How does a small protein grip a surface where acidic side chains surround a patch of greasy ones? It has to cover the hydrophobic part without stranding nearby charges away from water. That is the problem posed by this site on a polyketide cyclase from Actinomycetes.

Target sequence: MATESLHLSTVIARSPEAVYEFAADPENLPEWASGIGDSIEHVDGEWVAQAAEVTLTIAFAPANNFGVLDHEVVMNGERFYNPMRVIEHPEGSEVIFTLRRFADESDDEFETDAATIVTDLATLKRLLEA

Starting minibinder, 92 residues: GKSYYEELIKLLKNFREILDELDGSEEFKRLKEKLDELILPEVSPDLLEKIKEVISDLREIIEFNPDINKREMRIFFRVLIVLWKIYRRYSQ

Co-folded model of the target and the binder:
Amino acid sequence: MATESLHLSTVIARSPEAVYEFAADPENLPEWASGIGDSIEHVDGEWVAQAAEVTLTIAFAPANNFGVLDHEVVMNGERFYNPMRVIEHPEGSEVIFTLRRFADESDDEFETDAATIVTDLATLKRLLEA
Amino acid sequence: GKSYYEELIKLLKNFREILDELDGSEEFKRLKEKLDELILPEVSPDLLEKIKEVISDLREIIEFNPDINKREMRIFFRVLIVLWKIYRRYSQ
Repeated sequence: MATESLHLSTVIARSPEAVYEFAADPENLPEWASGIGDSIEHVDGEWVAQAAEVTLTIAFAPANNFGVLDHEVVMNGERFYNPMRVIEHPEGSEVIFTLRRFADESDDEFETDAATIVTDLATLKRLLEA
Repeated sequence: GKSYYEELIKLLKNFREILDELDGSEEFKRLKEKLDELILPEVSPDLLEKIKEVISDLREIIEFNPDINKREMRIFFRVLIVLWKIYRRYSQ
């Protein structure tokens, strides 16, 4: 079980609605989420991605007007829950990703995971502000 | 540059230590040997081939090893993704 969380964020100079619409669309994930390889497809009611030839599925929270981008990744039967949100910010929007630490995870392992999320959020920002 | 390469080597060294805590299966022993070659400070002419072999081993462990737990899977997957991005960038 996770014992602590790190909330990583970026400010994007676009409306919360525009940010939500882009980020909630699974077909856009390969453009910014480093854990999603070359493609994602809708297969039998599920979003299935290949990441370095590993098969995974991704399920977002139901469509909503609250900026909720929570999603669950399943890989080889293991479930990884990723809380994520878009909220208003004076300069546009703020996207927040919550990284949960496993109880036995070292500081170096956790910092490595955090750096990946920071990079992904920076990519999302660049794409939306282009 | 060199900072990016140093970060990769640091990640691989941390991963190598994690492998020492796993069981001693022949599959993990071979992966450890391949990682030791990647961590060496010398530039190898077959570096890209060695990276591809590590990618293949990580994929098989993630997909087929019944004893891998969630923490290990996330770390192994993270390393796999980094190596995959490097491989794709330099194999084209």

All structures and binding changes here are computed predictions, unconfirmed by measurement. The binder initially docks mainly through helix 4, with help from helices 1 and 3. Each design mutates the working design, the best binder so far.

## Design 1: E63G/R71H/R74K/R88F

Binder Glu63 touches target Val54 and Asn76. On helix 4, Arg71 forms salt bridges to target Asp104 and Glu109, Arg74 to Glu105 and Asp113, and Arg88 to Asp38. The design comes out behind in the prediction. Of those bridges, only the one from position 74 to Asp113 survives, so lost charge pairing is a likely cause.

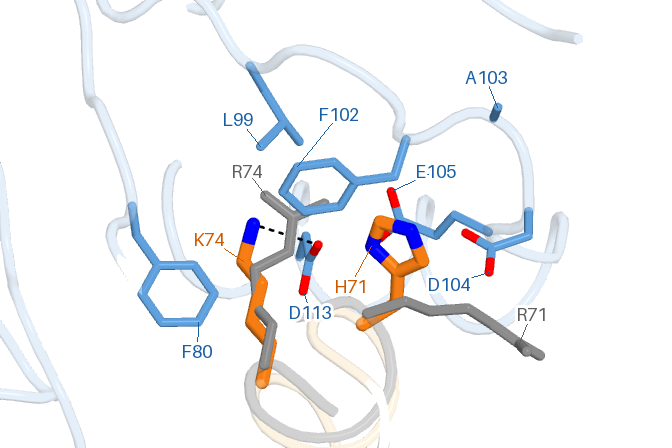
R71H/R74K near target Phe102, Asp104 and Asp113, with old side chains gray, new ones orange and target residues blue. The close-ups each come from a single predicted structure, whose polar contacts are dashed; only those that persist from model to model count as bonds in the text.

## Design 2: R59Y/K70L/F77I/L80Y

Binder Arg59 pairs with target Glu53, Lys70 hydrogen-bonds to the target's Arg79 backbone, and Phe77 and Leu80 cover the patch around target Ala51 and Ala52. This combination is predicted to bind far worse. No reliable docking emerges, and no single mutation can be blamed.

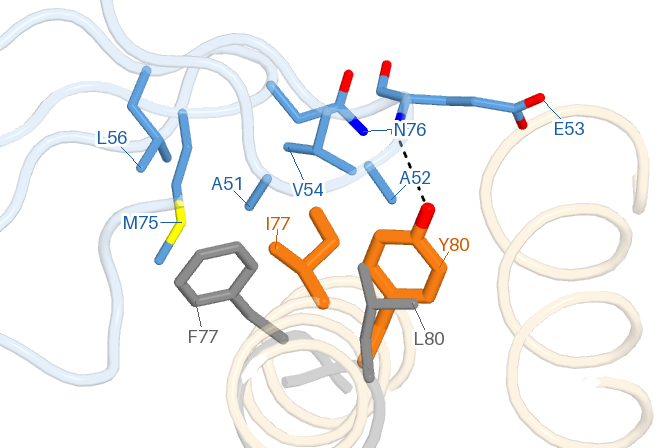
F77I/L80Y beside target Ala51, Ala52, Val54 and Met75.

## Design 3: I62V/F77I

Binder Ile62 and Phe77 both touch target Met75, with the ring also reaching Gly35, Ala51, Val54 and Leu56. The pair is predicted to be tolerated, without a gain, and is not kept. Ile77 retains Ala51, Val54 and Met75, while Val62 meets Val54, suggesting that smaller hydrophobic residues cover this patch adequately.

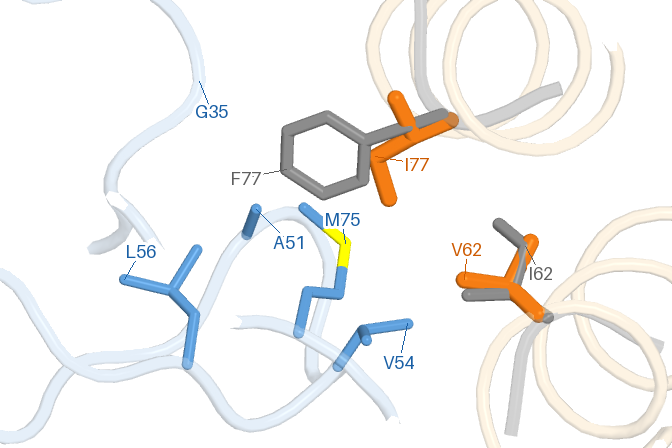
I62V/F77I among target Ala51, Val54, Leu56 and Met75.

## Design 4: R74F/L80D

On helix 4, Arg74 bridges target Glu105 and Asp113, and Leu80 rests on target Ala52. The calculation strongly disfavors the design. Its placement is uncertain, but removing a positive charge and adding a negative one plausibly suits this acidic surface poorly.

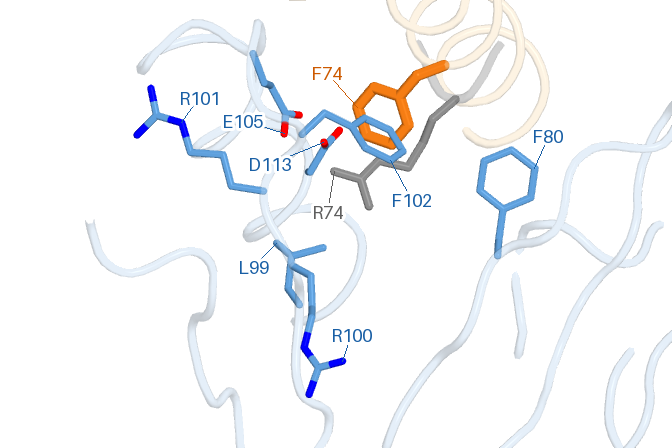
R74F near target Phe102, Glu105 and Asp113.

## Design 5: R71H/F77V

Binder Arg71 pairs with target Asp104 and Glu109, while Phe77 spans the hydrophobic patch. Predicted binding is about the same, and the working design stays. His71 hydrogen-bonds to Asp104, and Val77 touches only target Met75. New helix 1 contacts with target Asp108 and Thr112 may offset the losses.

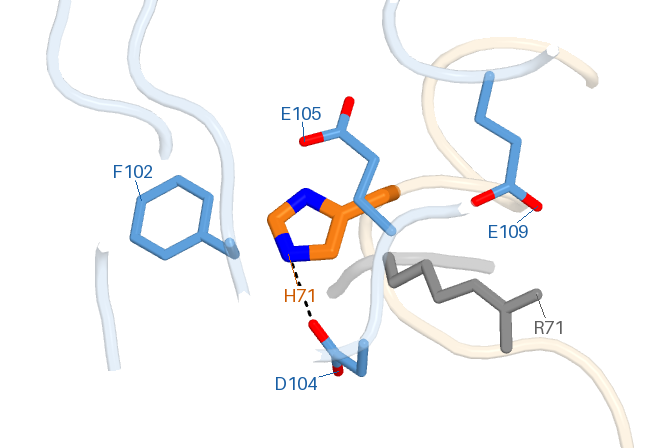
R71H beside target Phe102, Asp104, Glu105 and Glu109.

## Design 6: I18L/L80P

Ile18 on helix 1 lies against target Glu109, and Leu80 on helix 4 against target Ala52. The result is a much poorer predicted binder, with no dependable model of the complex. Proline lacks a backbone NH and probably disrupts the main binding helix.

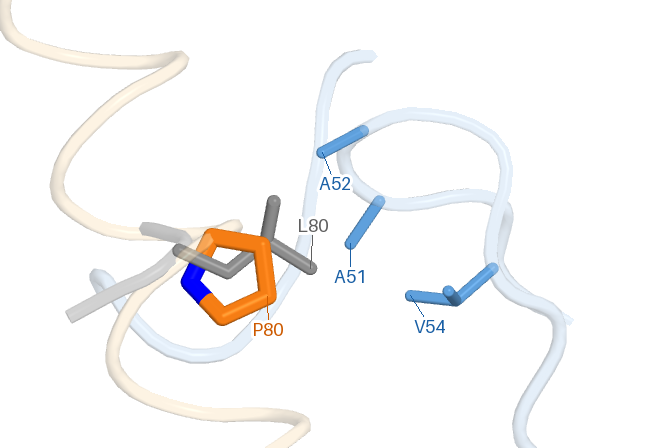
L80P near target Ala51, Ala52 and Val54.

## Design 7: E63Q/R71D/R78I/R88L

Binder Glu63 touches target Val54, Arg78 touches target Thr116, and Arg71 and Arg88 form salt bridges. These mutations are predicted to be severely damaging. The binder finds no convincing position, perhaps because three arginines disappear and Asp71 would face target acids.

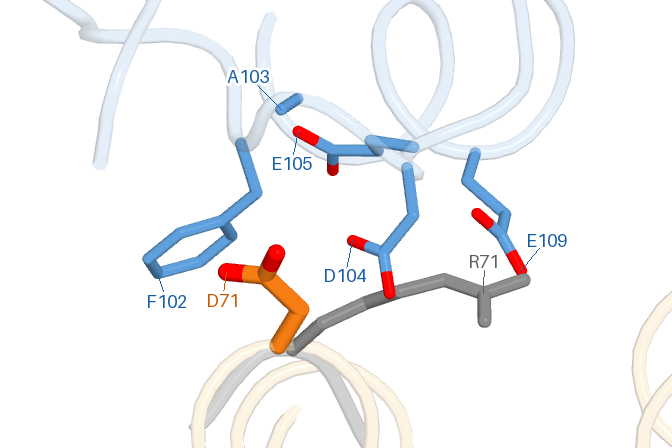
R71D, overlaid on the earlier design's pose, near target Asp104, Glu105 and Glu109.

## Design 8: N14H/R71P

Binder Asn14 has no consistent partner, whereas Arg71 grips the target loop around Asp104. The pair falls far behind in the prediction. The docking is unresolved, though proline would remove the side-chain bonds at 71 and could distort helix 4.

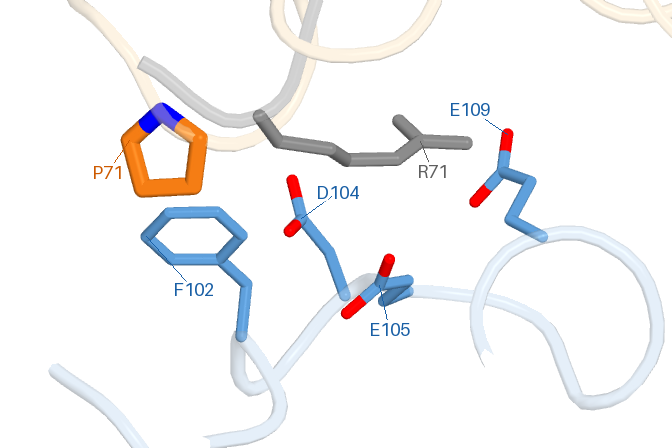
R71P, overlaid on the earlier design's pose, near target Phe102, Asp104 and Glu109.

## Design 9: R59N/F64I/M73Y/I75H

On helix 3, Arg59 pairs with target Glu53 and Phe64 grazes Asn76. On helix 4, Met73 contacts target Met75, Glu78 and Phe80, and Ile75 contacts Glu109. The design is heavily disfavored by the calculation. Without a trustworthy complex, contacts cannot explain why.

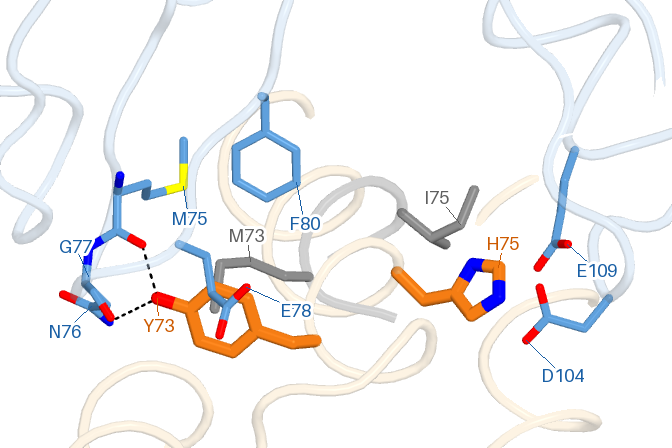
M73Y/I75H near target Met75, Glu78, Phe80 and Glu109.

## Design 10: M73Q/R78L

Binder Met73 lies across target Met75 and Phe80, and Arg78 leans on target Thr116. This variant is predicted to bind much worse and has no clear docking geometry. Added polarity at a greasy contact, lost positive charge, or both could be responsible.

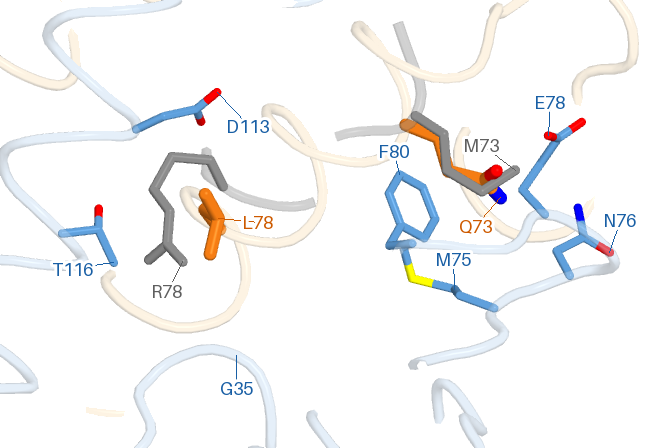
M73Q/R78L near target Met75, Phe80, Asp113 and Thr116.

## Design 11: F15Y/E63Q

Phe15 on helix 1 makes no lasting contact, while Glu63 on helix 3 meets target Val54 and Asn76. The pair is predicted to be advantageous, and both mutations enter the working design. Tyr15 reaches target Thr112, and Gln63 hydrogen-bonds to the backbone of target Glu53. The added contact and the removal of a negative charge may both help.

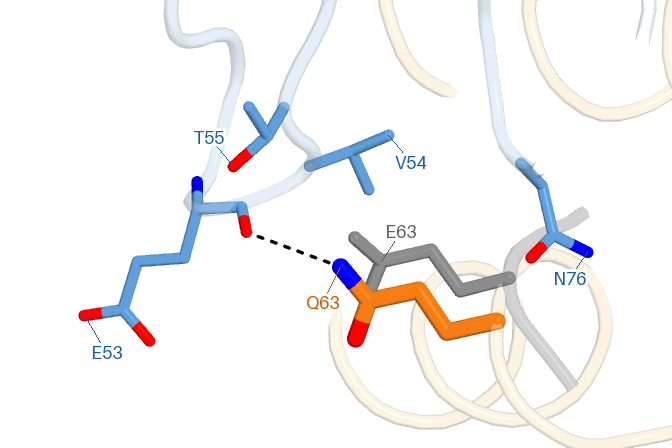
E63Q beside target Glu53, Val54 and Asn76.

## Design 12: E17K/I62V/M73L/R74K

Binder Glu17 lacks a steady partner, Ile62 and Met73 meet target Asn76, and Arg74 now bridges target Asp104 and Glu109. The design comes out ahead in the prediction, and all four mutations carry forward.

Lys17 pairs with target Asp108, and Lys74 with target Glu105 and Asp113. Val62 nestles against target Val54 and Met75, while Leu73 adds target Phe80 to its contacts. Better charge matching and packing probably contribute, though their shares are unknown.

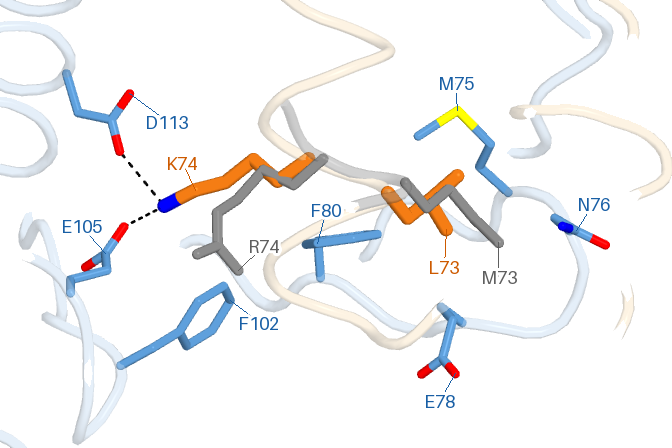
M73L/R74K among target Met75, Phe80, Glu105 and Asp113.

## Design 13: I18V/I61N/Q63K/L80A

Binder Ile18 touches target Asp108 and Glu109, Gln63 touches Val54, and Leu80 touches Ala52; Ile61 has no regular target contact. This is a poorer predicted binder. Val18 keeps its partners, but Lys63 disengages and Ala80 only brushes Ala52. Thinner packing may explain it, and Asn61 could also unsettle the binder's fold.

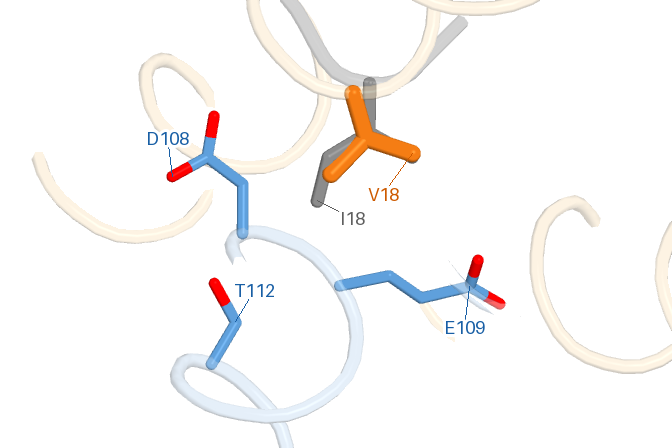
I18V beside target Asp108, Glu109 and Thr112.

## Design 14: Q63H/L73Y/F77I/W84Y

Binder Gln63, Leu73 and Phe77 cover the surface around target Val54 and Met75, and Trp84 hydrogen-bonds to target Asp38. The calculation disfavors the set. His63 loses contact, Tyr73 gives up target Glu78 and Phe80, Ile77 leaves Ala51 and Leu56, and Tyr84 retains only Ala52. These losses probably add up.

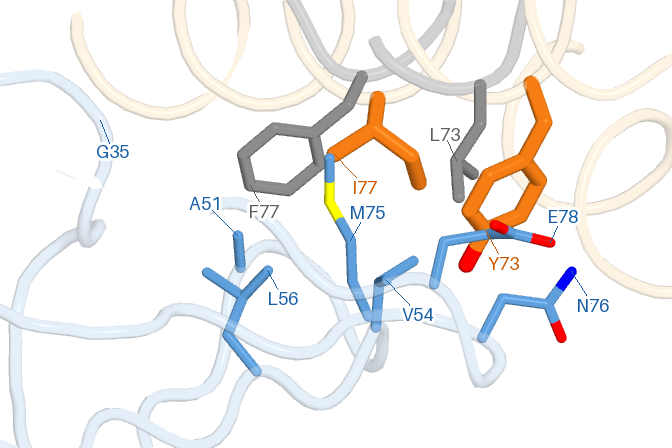
L73Y/F77I near target Val54, Leu56, Met75 and Asn76.

## Design 15: E21P/L73Y

Binder Glu21 hydrogen-bonds to target Ser106, close to acidic Asp108 and Glu109, while Leu73 lies on the target's strands. The pair is predicted to be damaging. Pro21 makes no stable contact, and Tyr73 gains a hydrogen bond to target Asn76 but again loses Phe80. Either that loss or proline in helix 1 could be the cause.

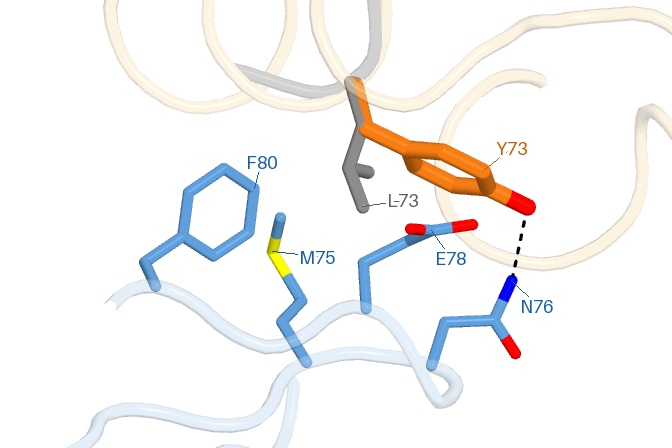
L73Y beside target Met75, Asn76, Glu78 and Phe80.

## Design 16: N14L/R59H/Q63M/K74Y

Binder Asn14 skims target Thr112 and Gln63 touches Val54. Arg59 pairs with target Glu53, and Lys74 with Glu105 and Asp113. The design lands far behind in the prediction. All four replacements touch the target, but the salt bridges from 59 and 74 vanish, suggesting that packing cannot substitute for them.

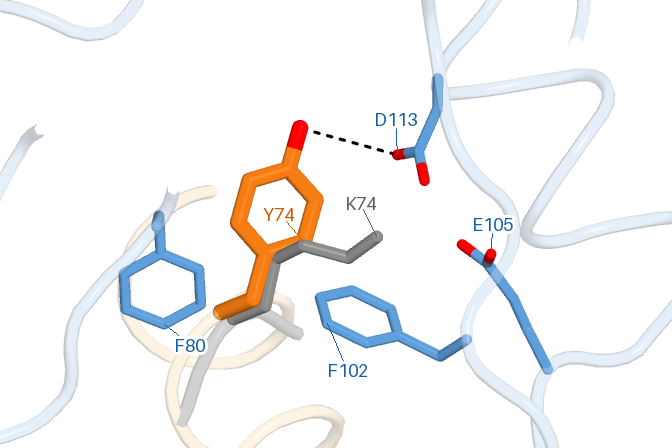
K74Y among target Phe80, Phe102, Glu105 and Asp113.

## Design 17: Y15F/I18V

On helix 1, Tyr15 contacts target Thr112, and Ile18 contacts target Asp108 and Glu109. The variant is predicted to bind worse. Phe15 disengages and Val18 keeps only Glu109. This fits a useful role for the tyrosine hydroxyl, although the paired mutation prevents a firm assignment.

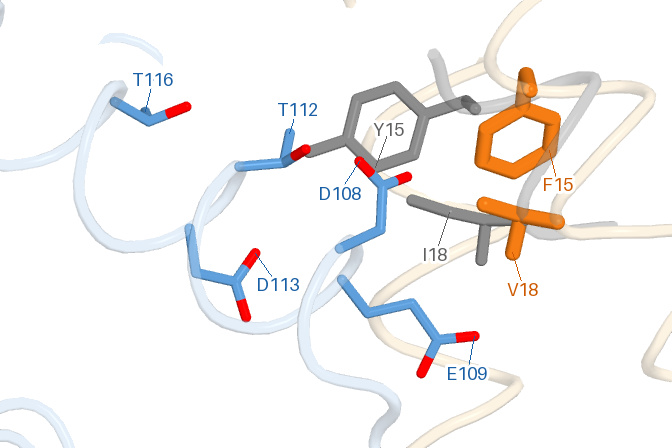
Y15F/I18V near target Asp108, Glu109 and Thr112.

## Design 18: L80Y/I81T

On helix 4, Leu80 touches target Ala52 and Ile81 touches target Ala51. The pair is favored by the calculation and joins the working design.

Tyr80 spreads over target Gly35, Gly37, Ala51 and Ala52, while Thr81 meets target Ser34, Gly35 and Thr116. Binder Tyr15 also gains a hydrogen bond to Thr116. Small target residues likely leave room for a flat ring, and threonine suits polar neighbors. L80Y also appeared in Design 2, so a group's outcome need not describe each member.

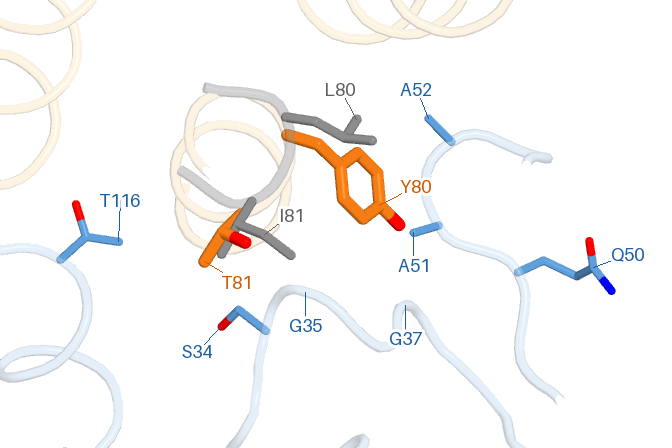
L80Y/I81T near target Ser34, Gly35, Ala52 and Thr116, with the old binder overlaid on the new pose.

## Design 19: Y15N/E21L/R71K/Y80V

Binder Tyr15 hydrogen-bonds to target Thr112 and Thr116, Glu21 sits near Glu109, Arg71 pairs with that same acid, and Tyr80 covers target glycines and alanines. The result is a far poorer predicted binder. The binder shifts, Asn15 and Leu21 lack stable contacts, and Val80 touches only target Ala51 and Val54. Lys71 preserves the salt bridge, making the lost tyrosines the likelier explanation.

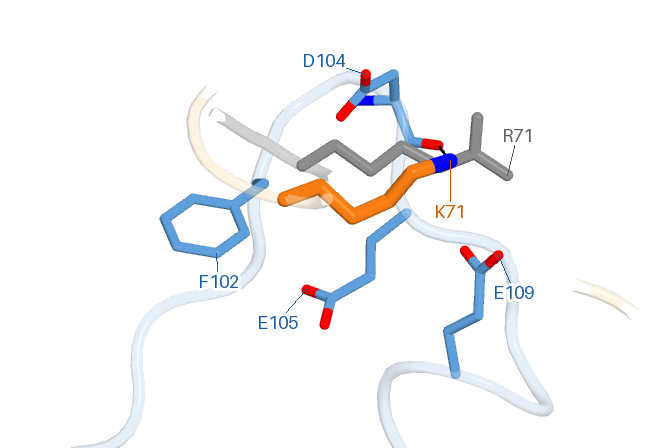
R71K beside target Phe102, Asp104, Glu105 and Glu109.

## The resulting binder

Design 18 is the best overall and is predicted to bind far better than the start, with a confidently modelled interface. It carries F15Y/E17K/I62V/E63Q/M73L/R74K/L80Y/I81T.

Final sequence: GKSYYEELIKLLKNYRKILDELDGSEEFKRLKEKLDELILPEVSPDLLEKIKEVISDLREIVQFNPDINKRELKIFFRVYTVLWKIYRRYSQ

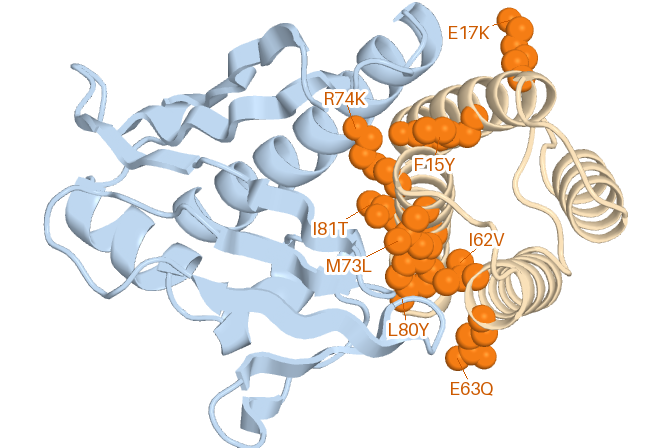
The final complex, with the target pale blue, the binder pale orange and side chains that differ from the start as orange spheres.

## What this target wants

The predictions favor positive side chains facing the target's acids. Binder Arg59 pairs with Glu53, Arg71 with Glu109, Lys74 with Glu105 and Asp113, Arg78 with Asp113, and Lys85 with Asp120. Position 74 accepts lysine or arginine, and histidine at 71 is tolerated in one combination.

Between those charges, they favor hydrophobic residues at binder positions 62, 73 and 77, covering target Val54, Met75 and Phe80, with some latitude in size at 77. At the edges, they favor binder Tyr15 against the target's threonines, and Tyr80, Thr81 and Trp84 around target Ser34 to Gly37.

Designs fare worse in the calculation when they put proline in a contacting helix, strip several positive charges, add aspartate to helix 4, or place tyrosine at 73 or an aromatic ring at 74. Because every design changes several residues, these are inferred preferences for combinations.